Target, the ribosomal protein S18 acetylase RimI from bacteria: MSMPVCAEPTARTAALRQLFAGDWRERPAALTLREETGHDLALLRSLYASTRSEELARSGWTDIQQQAFIDQQFNAQRSHYRQHYPGAVFFVIEHAGAGIGRLYLHWGREELRLMEITLLPDWRGRGVARQLMRQMLDWSAERSLPITLHVEPFNPAHAWYLRLGFDTLEVRGVYHFMRRAPQG
Starting binder, a minibinder of 66 residues: MKKELFKKLYEFFKKLSKEEQFEYYIDSSNSAMTSDDPEILEAYKVYNMALFFVMFGIDPEKYLKQ

Folding the sequences together gives this model.
């Protein structure tokens, strides 16, 4: 078995789950992370669909056509992440035992890659994303391991990551590669 | 502000190849819808809308006349 970029993914998955466990005091309720399973596909599809709902409402497509489009795009995104990030950790974010979001990470030798963070609509704007990013930044500082990500040019997320202290280091294809140095 | 942003993005995306448009779309769902900053969240919705209109040939006036 060849070693991918991440050695011993199971040990890193367990460490990440424990690091992000506990009370998240800046939100209305405690949140936990668990690794996704095949039983989560309906939730994961709903998370993806929730990011497309406004443009699909303008499509003029039937409900059946919209659902087929969502299935196709959801499956394409899942394949993309798995193809490009062998050994990634795919978390479900839970509140009171119910899945409310996803957090996808790749703990590499020299970086923690943030691949994806999505919340169901009812959980947006409540400080959950800020708390998750804060915990990731604290984890980064404890381990002297920078956090990285990529974002398309002109995607408004670029401004969000700049406010979080990420810097743009280079362009990789159609993406800006961004890095947040570990802060002591 | 939303209409101005939509126009700028629509024109940018229209210049891209079909392959590039779909590549942008696959990746456009990731973190921005999760931001706690309402200005970023609304800008991201406009970003997705403009890209979708270009990809599927939807008349931009259907957005701009709102």
């Amino acid at each position: 078995m060849s070693m991918p970029v991440c050695a011993e993914p199971t040990a890193r998955t367990a460490a990440l789950r424990q690091l992000f466990a506990g009370d998240w005091r800046e939100r209305p309720a405690a949140l936990t992370l668990r690794e996704e399973t095949g039983h989560d596909l309906a939730l994961l599809r709903s998370l993806y669909a929730s990011t497309r709902s406004e443009e699909l409402a303008r499509s003029g497509w039937t409900d059946i056509q919209q659902q087929a489009f969502i299935d196709q795009q959801f499956n394409a995104q899942r394949s993309h992440y798995r193809q490009h990030y062998p050994g990634a950790v795919f978390f479900v974010i839970e509140h009171a035992g119910a899945g409310i979001g996803r957090l996808y990470l790749h703990w590499g030798r020299e970086e923690l890659r943030l691949m994806e963070i999505t919340l169901l609509p009812d959980w947006r704007g409540r400080g959950v994303a800020r708390q998750l990013m804060r915990q990731m930044l604290d984890w980064s500082a404890e381990r002297s391991l920078p956090i990285t990500l990529h974002v398309e040019p002109f995607n408004p997320a670029h401004a969000w990551y700049l406010r979080l202290g990420f810097d743009t280091l280079e362009v990789r294809g159609v993406y800006h590669f961004m890095r947040r140095a570990p802060q002591g | 502000m939303k209409k101005e942003l939509f126009k700028k993005l629509y024109e940018f995306f229209k210049k891209l190849s079909k392959e590039e448009q779909f590549e942008y779309y696959i990746d456009s769902s990731n973190s921005a819808m999760t931001s706690d900053d309402p200005e970023i969240l609304e800008a991201y919705k406009v970003y997705n809308m403009a890209l979708f209109f270009v990809m599927f040939g939807i008349d931009p006036e259907k957005y701009l006349k709102q």

RimI acetylates the N-terminus of ribosomal protein S18. Every structure and every change in binding described here is computed from structural models; nothing has been measured.

The target's site is a mixed surface. One helix offers Y48, T51, R52, E54, E55 and R58, and another offers F69, Q73, Q77, H80 and Y81. Between them run strand residues such as I117 and L119, and along one edge lie E152, F154, P156, W160 and Y175. Greasy patches therefore sit beside charges of both signs. The starting binder meets this surface with three helices and the loop that joins the second to the third.

Begin in that second helix. The binder's Y25 lies against the target's R52, F69 and Q73 and hydrogen-bonds to R52 and E55, while I26 makes slight contact with Q73 and Q77. In the loop, A32 touches A157, and in helix 3, I40 rests on P156, A159, W160 and R163. What happens with Y25T + I26M + A32S + I40L? Predicted affinity decreases sharply, and the start remains the best design so far. The model finds no reliable placement for this design, so there are no new contacts to read. One plausible factor is that threonine is too small to replace tyrosine's ring, but four mutations change together.

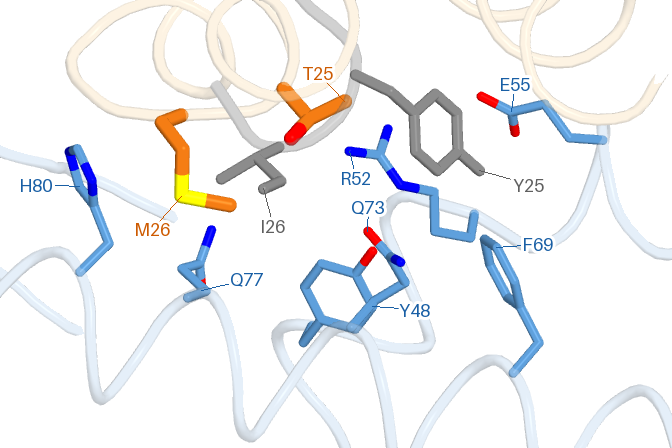
Y25T and I26M, with the old side chains in gray, the new ones in orange and the target's Y48, R52, E55, F69, Q73, Q77 and H80 in blue. These views use one predicted model apiece and draw its polar contacts as dashes; only those that persist from model to model count as bonds in the text.

Now try positive charge: Y24F + Y25R + K45R + M49R. Y24 touches the target's E152, P153 and V174, and Y25 is as before. K45 forms a salt bridge with E54, and M49 covers E54, E55 and R58. Do the extra arginines help? This design is a much poorer predicted binder, again without a trustworthy pose, and it is set aside. Arginine at 25 or 49 would come near the target's own R52 or R58, so repulsion may contribute.

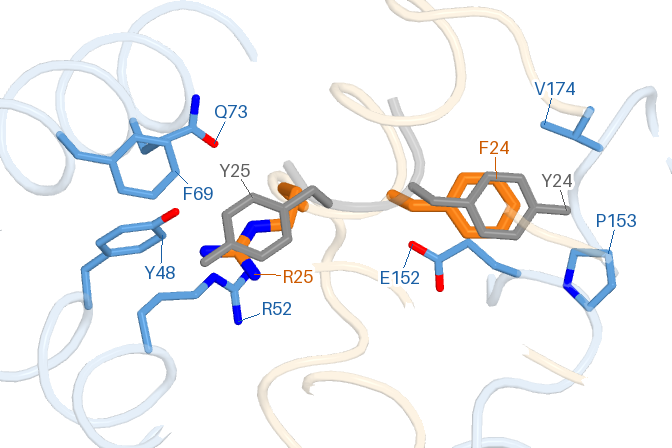
Y24F and Y25R, with the target's Y48, R52, F69, Q73, E152, P153 and V174.

The next design removes acid from helix 2 with E23I + D27M. E23 only grazes the target's V174 and Y175. D27 touches Y175 and hydrogen-bonds to it, but also sits close to E152, another negative charge. Is the hydrogen bond worth keeping? The design without it comes out ahead in the prediction and becomes the best design so far. M27 now lies against H80 and Y175, and I23 has the same faint contacts as E23 had. Relief from the repulsion between D27 and E152 is a likely reason, though the two mutations are not separated.

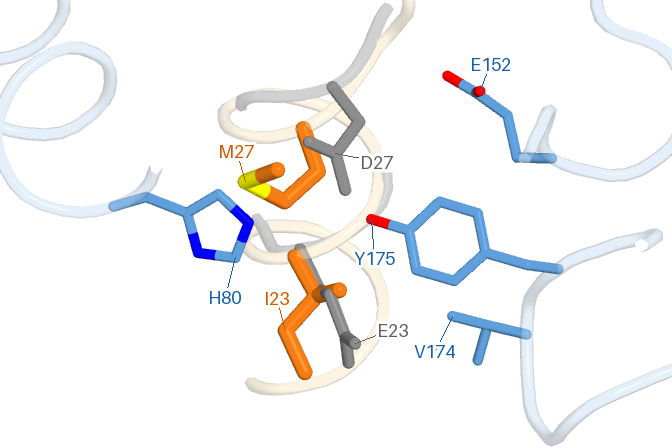
E23I and D27M, with the target's H80, E152, V174 and Y175.

From there, consider the loop and the start of helix 3: S29T + S35F + D36A + I40W. S29 hydrogen-bonds to N155 through its backbone, S35 touches W160, and I40 covers P156, A159, W160 and R163. D36 hydrogen-bonds to a run of target backbone from G125 to R130. Can a design afford to lose that? Predicted affinity is higher, and all four mutations are carried forward. The binder shifts on the target. T29 now hydrogen-bonds to Q77, R102 and E116, F35 lies on T51 and T118, and A36 rests on L119. W40 spans A129, P156, A157 and W160. Larger aromatic side chains probably suit this greasy stretch, but the credit belongs to the group.

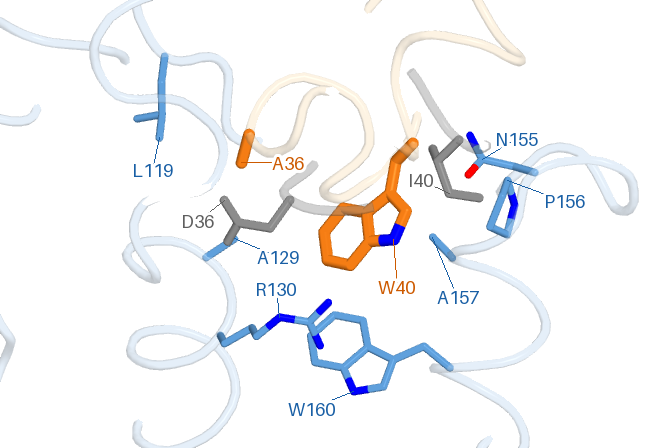
D36A and I40W, with the earlier binder laid onto the new pose and the target's L119, A129, R130, N155, P156, A157 and W160.

What if two of those positions go back, in N30D + F35S + W40I + K45E? In the new pose N30 touches the target's Y81 and hydrogen-bonds to Y85 and, through its backbone, to H150. F35 and W40 sit as just described, and K45 still pairs with E54. Predicted affinity falls a long way, so the best design so far stands. The binder shifts again: S35 touches W160, and I40 covers P156, A159 and W160. D30 gains a salt bridge with R102 but lies near E116, and E45 now faces E54. Like charges at those two places may well hurt, alongside the lost aromatics.

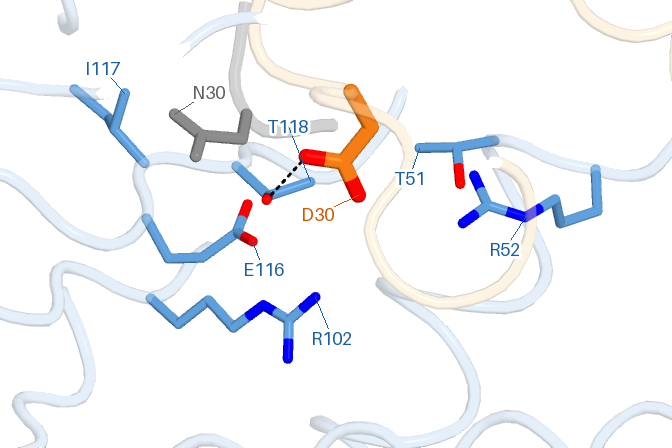
N30D, with the earlier binder laid onto the new pose and the target's T51, R52, R102, E116, I117 and T118.

Does position 25 need more than grease? Y25L + T29P + F35S + A36D puts leucine there, where Y25 has touched R52, F69 and Q73 and hydrogen-bonded to E55. The same design replaces T29 with its hydrogen bonds, F35 on T51 and T118, and A36 on L119. It is a far poorer predicted binder and is not kept. L25 still covers F69 and Q73 but has no contact with R52 and no hydrogen bond. P29 and S35 make only faint contacts, while D36 forms a salt bridge with R130. That new charge pair evidently doesn't offset the rest; leucine's lack of a polar group is one likely cost.

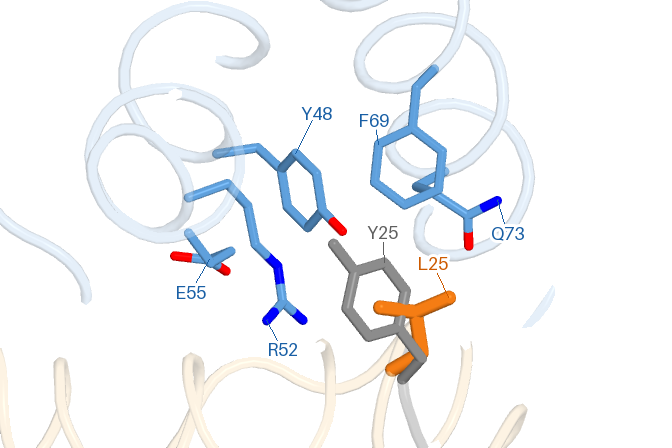
Y25L, with the target's Y48, R52, E55, F69 and Q73.

Perhaps a bigger ring would serve at 25. The next design is Y25W + P38M + K45N + F56I. P38 touches the target's R124 and G125, K45 holds E54, and F56 lies on W61 and F69. Does tryptophan improve on tyrosine? The design falls far behind in the prediction, and the model can't place it with confidence. The contacts therefore explain nothing directly, though K45N does remove a positive charge that had a partner in E54.

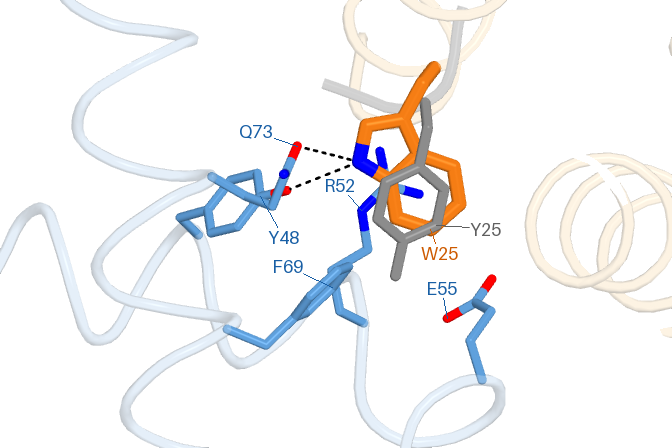
Y25W, with the target's Y48, R52, E55, F69 and Q73.

Back to the loop, with A32S + A36L + A43G + K45R. A32 now pairs backbone to backbone with the target's M115 and I117 and touches L149 and Y161. A36 rests on L119, A43 on F154 and N155, and K45 on E54. Are these small changes harmless? Predicted affinity is lower, a clear loss but not a collapse, and the earlier residues stay. L36 reaches I117, L119 and A129, yet S32 no longer shows the pairing with M115 and I117. G43 just brushes F154, and R45 touches E54 without a listed salt bridge. The lost backbone pairing may outweigh the extra leucine contact.

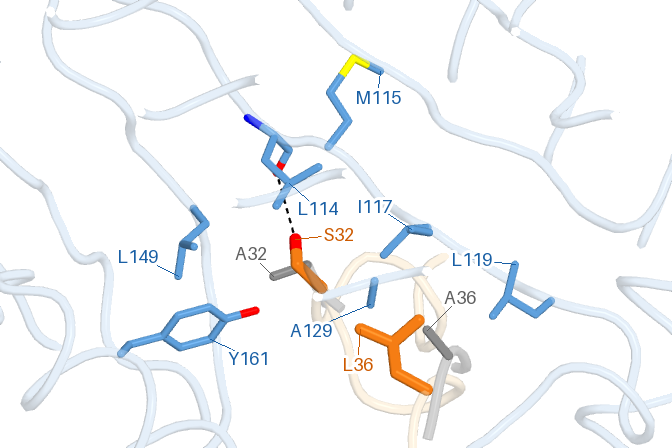
A32S and A36L, with the target's L114, M115, I117, L119, A129, L149 and Y161.

How much freedom is there in the buried side chains? L9F + M33I + N48Y + M49E tests several. L9 lies on the target's F154, and M33 reaches L114, I117, A129, M133 and W160. N48 hydrogen-bonds to R52 and E55, and M49 covers E54, E55 and R58. The outcome is a steep drop in predicted affinity, with no dependable pose, and the best design so far is unchanged. E49 would bring negative charge toward E54 and E55, which is a reasonable suspect among the four.

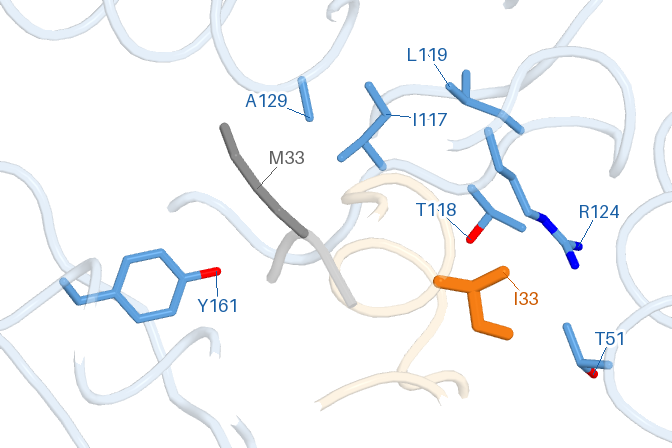
M33I, with the variant laid onto the earlier design's pose and the target's T51, I117, T118, L119, R124, A129 and Y161.

A gentler pair follows: Y25F + F35Y, which removes one hydroxyl and adds another. Y25 hydrogen-bonds to the target's E55, and F35 sits on T51 and T118 while pairing with L119 through its backbone. Does it matter which ring carries the hydroxyl? It seems to, since predicted affinity is much lower and neither mutation is kept. F25 keeps its contacts with R52, F69 and Q73 but loses the bond to E55. Y35 moves onto I117, T118, L119 and R124, and the whole binder shifts. The missing E55 bond is a likely part of the loss, though F35Y can't be excluded.

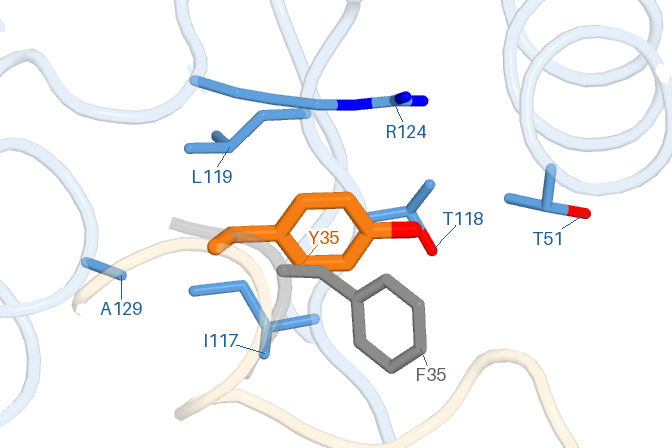
F35Y, with the earlier binder laid onto the new pose and the target's T51, I117, T118, L119, R124 and A129.

Can other greasy residues stand in for the present ones? Take M33F + A36L + P38A + F52I. M33 fills the pocket around I117, A129 and W160, A36 rests on L119, and P38 on R124 and G125. F52 covers the target's E55, L56, S59, W61 and F69. This design is a far poorer predicted binder, with no pose to rely on, so all four mutations are dropped. All four swaps stay nonpolar, so shape and size may matter here as much as greasiness.

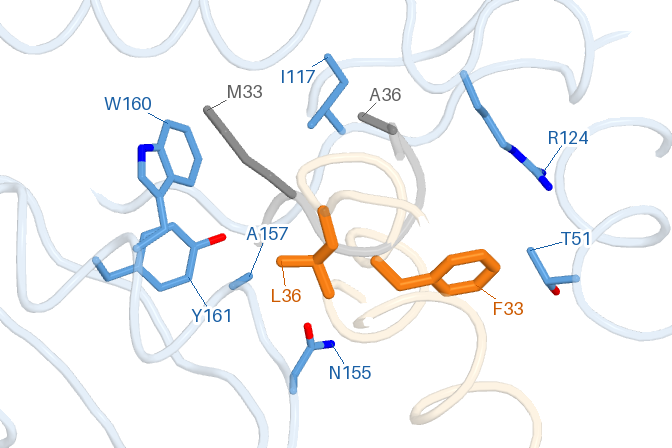
M33F and A36L, with the variant laid onto the earlier design's pose and the target's T51, I117, R124, N155, A157, W160 and Y161.

F52 comes up again in a smaller test, F12Y + F52L. F12 touches the target's G173, and F52 has the neighbors just listed. Is leucine close enough to phenylalanine? Predicted affinity drops heavily, and the best design so far holds. L52 still meets E55, L56, W61 and F69, losing only S59, while Y12 moves to V174. Such modest changes in contact don't fully explain so large a loss; the missing ring at 52 may be part of it.

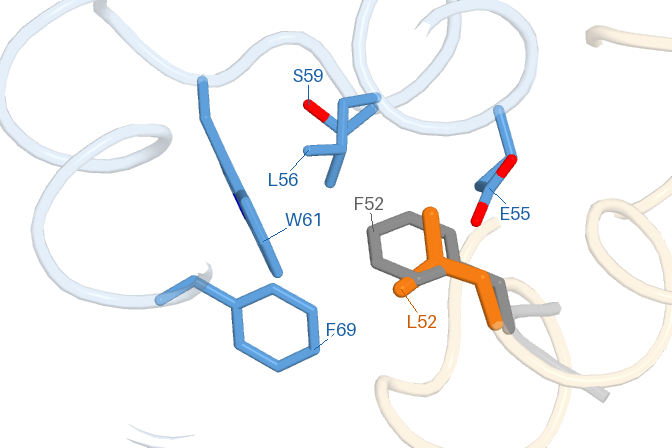
F52L, with the target's E55, L56, S59, W61 and F69.

What about L5V + S28R + S31I + A43M? L5 lies on the target's F154, S28 hydrogen-bonds to R52, S31 hydrogen-bonds to E152, and A43 touches F154 and N155. The design comes out well behind in the prediction and is passed over. V5 keeps F154, and M43 adds P156 to its contacts. I31 swaps the bond to E152 for contact with Y175, and R28 hardly meets R52. Two positive charges there probably repel, so added bulk elsewhere doesn't rescue the group.

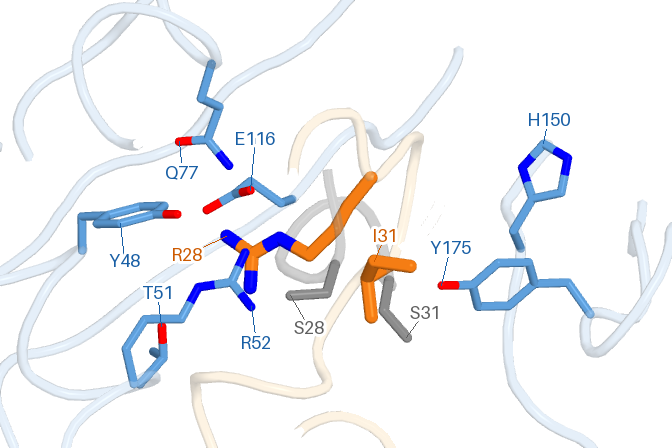
S28R and S31I, with the target's Y48, T51, R52, Q77, E116, H150 and Y175.

Next, L5F + A43G + Y47F + F52Q. Here Y47 touches the target's F154, V174 and Y175 and hydrogen-bonds to Y175, while L5, A43 and F52 are as before. Would you expect a polar residue at 52 to be tolerated? Predicted affinity decreases greatly, the pose is unreliable, and the design goes no further. Glutamine is a poor match for the greasy L56, W61 and F69, which may be one cause among several.

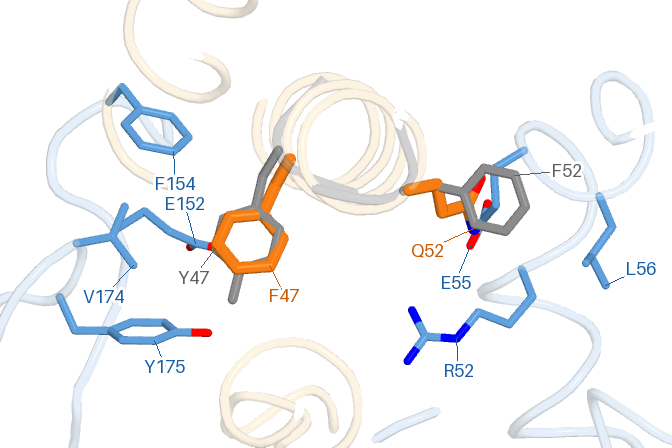
Y47F and F52Q, with the variant laid onto the earlier design's pose and the target's R52, E55, L56, E152, F154, V174 and Y175.

Could a new salt bridge pay for other changes? N30T + F35I + K45M + Y47K offers one, since K47 would lie near the target's E152. The old residues are N30 by Y81 and Y85, F35 on T51 and T118, K45 paired with E54, and Y47 on F154 and Y175. The design is a poorer predicted binder, by a plain margin rather than a huge one, and isn't adopted. K47 does pair with E152 and still hydrogen-bonds to Y175. I35 keeps T51 and T118, but M45 can't form a salt bridge with E54, and T30 has only slight contacts. The gain and loss of charge pairs may roughly cancel, leaving the weaker loop contacts to tell.

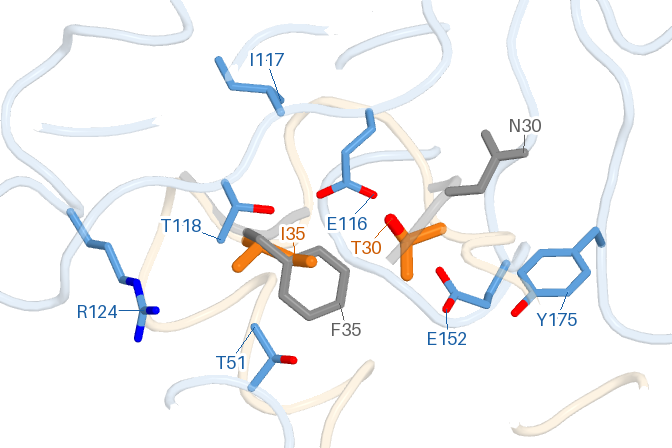
N30T and F35I, with the target's T51, E116, I117, T118, R124, E152 and Y175.

With F35T + Y44M, only two positions change. F35 lies on T51 and T118, and the side chain of Y44 hydrogen-bonds to R52 and to the backbone of T51. Can the design spare them? Predicted affinity is far lower, and both old residues stay. The binder shifts: T35 makes only faint contact with R124 and G125, and M44 turns to N155 and P156. Methionine has no hydroxyl to replace the tyrosine's bonds, a probable cost, as is the smaller side chain at 35.

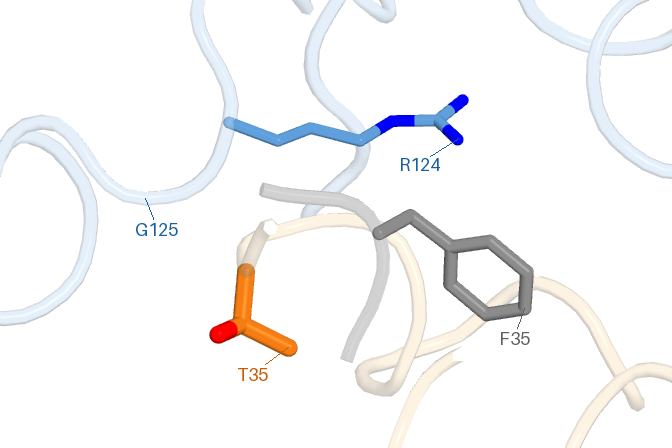
F35T, with the earlier binder laid onto the new pose and the target's R124 and G125.

Then N30T + W40Q. N30 touches Y81 and hydrogen-bonds to Y85 and H150, and W40 spans the target's A129, P156, A157 and W160. What does glutamine make of that greasy patch? Very little, it appears: the design is a much poorer predicted binder, and W40 remains. Q40 keeps only P156, and T30 has no more than light contacts. Losing the large aromatic surface at 40 is the likelier cause, though N30T may add to it.

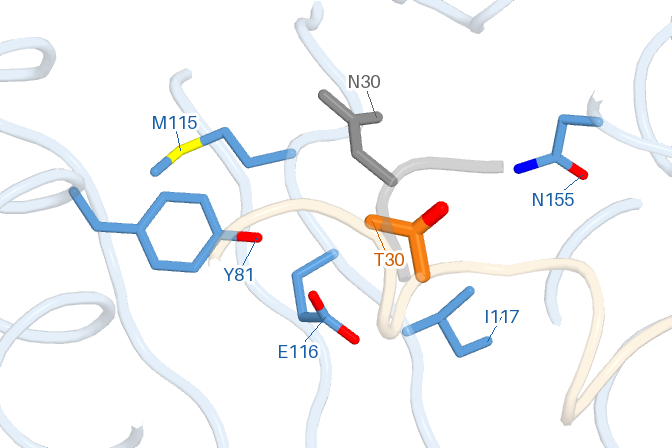
N30T, with the earlier binder laid onto the new pose and the target's Y81, M115, E116, I117 and N155.

One more loop design: N30D + A32V + T34W + F35N. A32 pairs by backbone with M115 and I117, T34 hydrogen-bonds to N155, and N30 and F35 are as before. Does moving the aromatic from 35 to 34 work? Predicted affinity is lower, plainly though not drastically, and the mutations are rejected. W34 does reach T51, T118 and R124, D30 forms a salt bridge with R113, and N35 hydrogen-bonds to the backbone of I117. V32, however, touches only L114. The lost backbone pairing at 32 may be what these new contacts fail to repay.

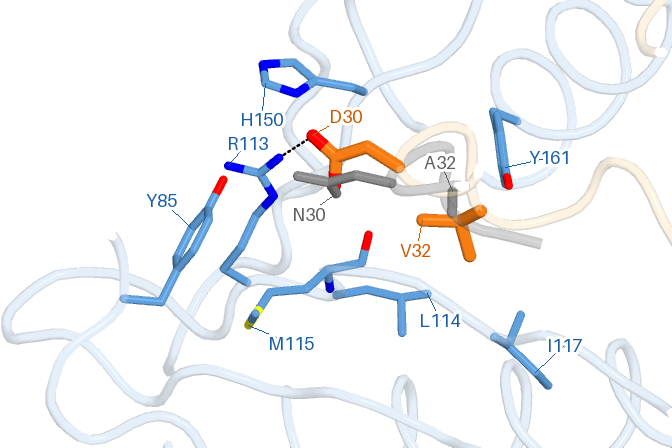
N30D and A32V, with the target's Y85, R113, L114, M115, I117, H150 and Y161.

The overall best is therefore the design carrying E23I + D27M + S29T + S35F + D36A + I40W, a better predicted binder than the start: MKKELFKKLYEFFKKLSKEEQFIYYIMSTNSAMTFADPEWLEAYKVYNMALFFVMFGIDPEKYLKQ

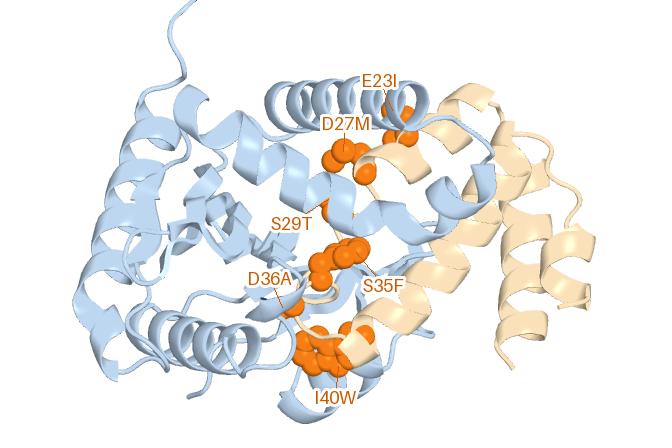
The whole complex, with the target in pale blue, the binder in pale orange and the side chains that differ from the start as orange spheres.

What does this target want from a binder? The predictions favor a tyrosine at 25, lying on F69 and Q73 and bonding to E55; threonine, arginine, leucine, tryptophan and phenylalanine all appear in losing designs. They favor large aromatics at 35, 40 and 52, facing T51 and T118, the P156 to W160 patch, and the L56, W61 and F69 patch. Small, polar or merely aliphatic substitutes there accompany losses, as does tyrosine at 35.

In the loop, they favor keeping N30 and a small alanine at 32, where the backbone can pair with M115 and I117. M33 also looks worth keeping in its pocket, and Y44 for its bonds to T51 and R52. Lysine at 45 suits E54, while a nonpolar residue at 27 seems to sit better than an acid beside E152.

The main things to avoid are acids facing E54, E116 or E152, and arginines crowding R52. A new salt bridge is no guarantee either, since several losing designs gain one. Nearly all these mutations were tested in groups, so each lesson is a lean in the predictions, not a proven rule.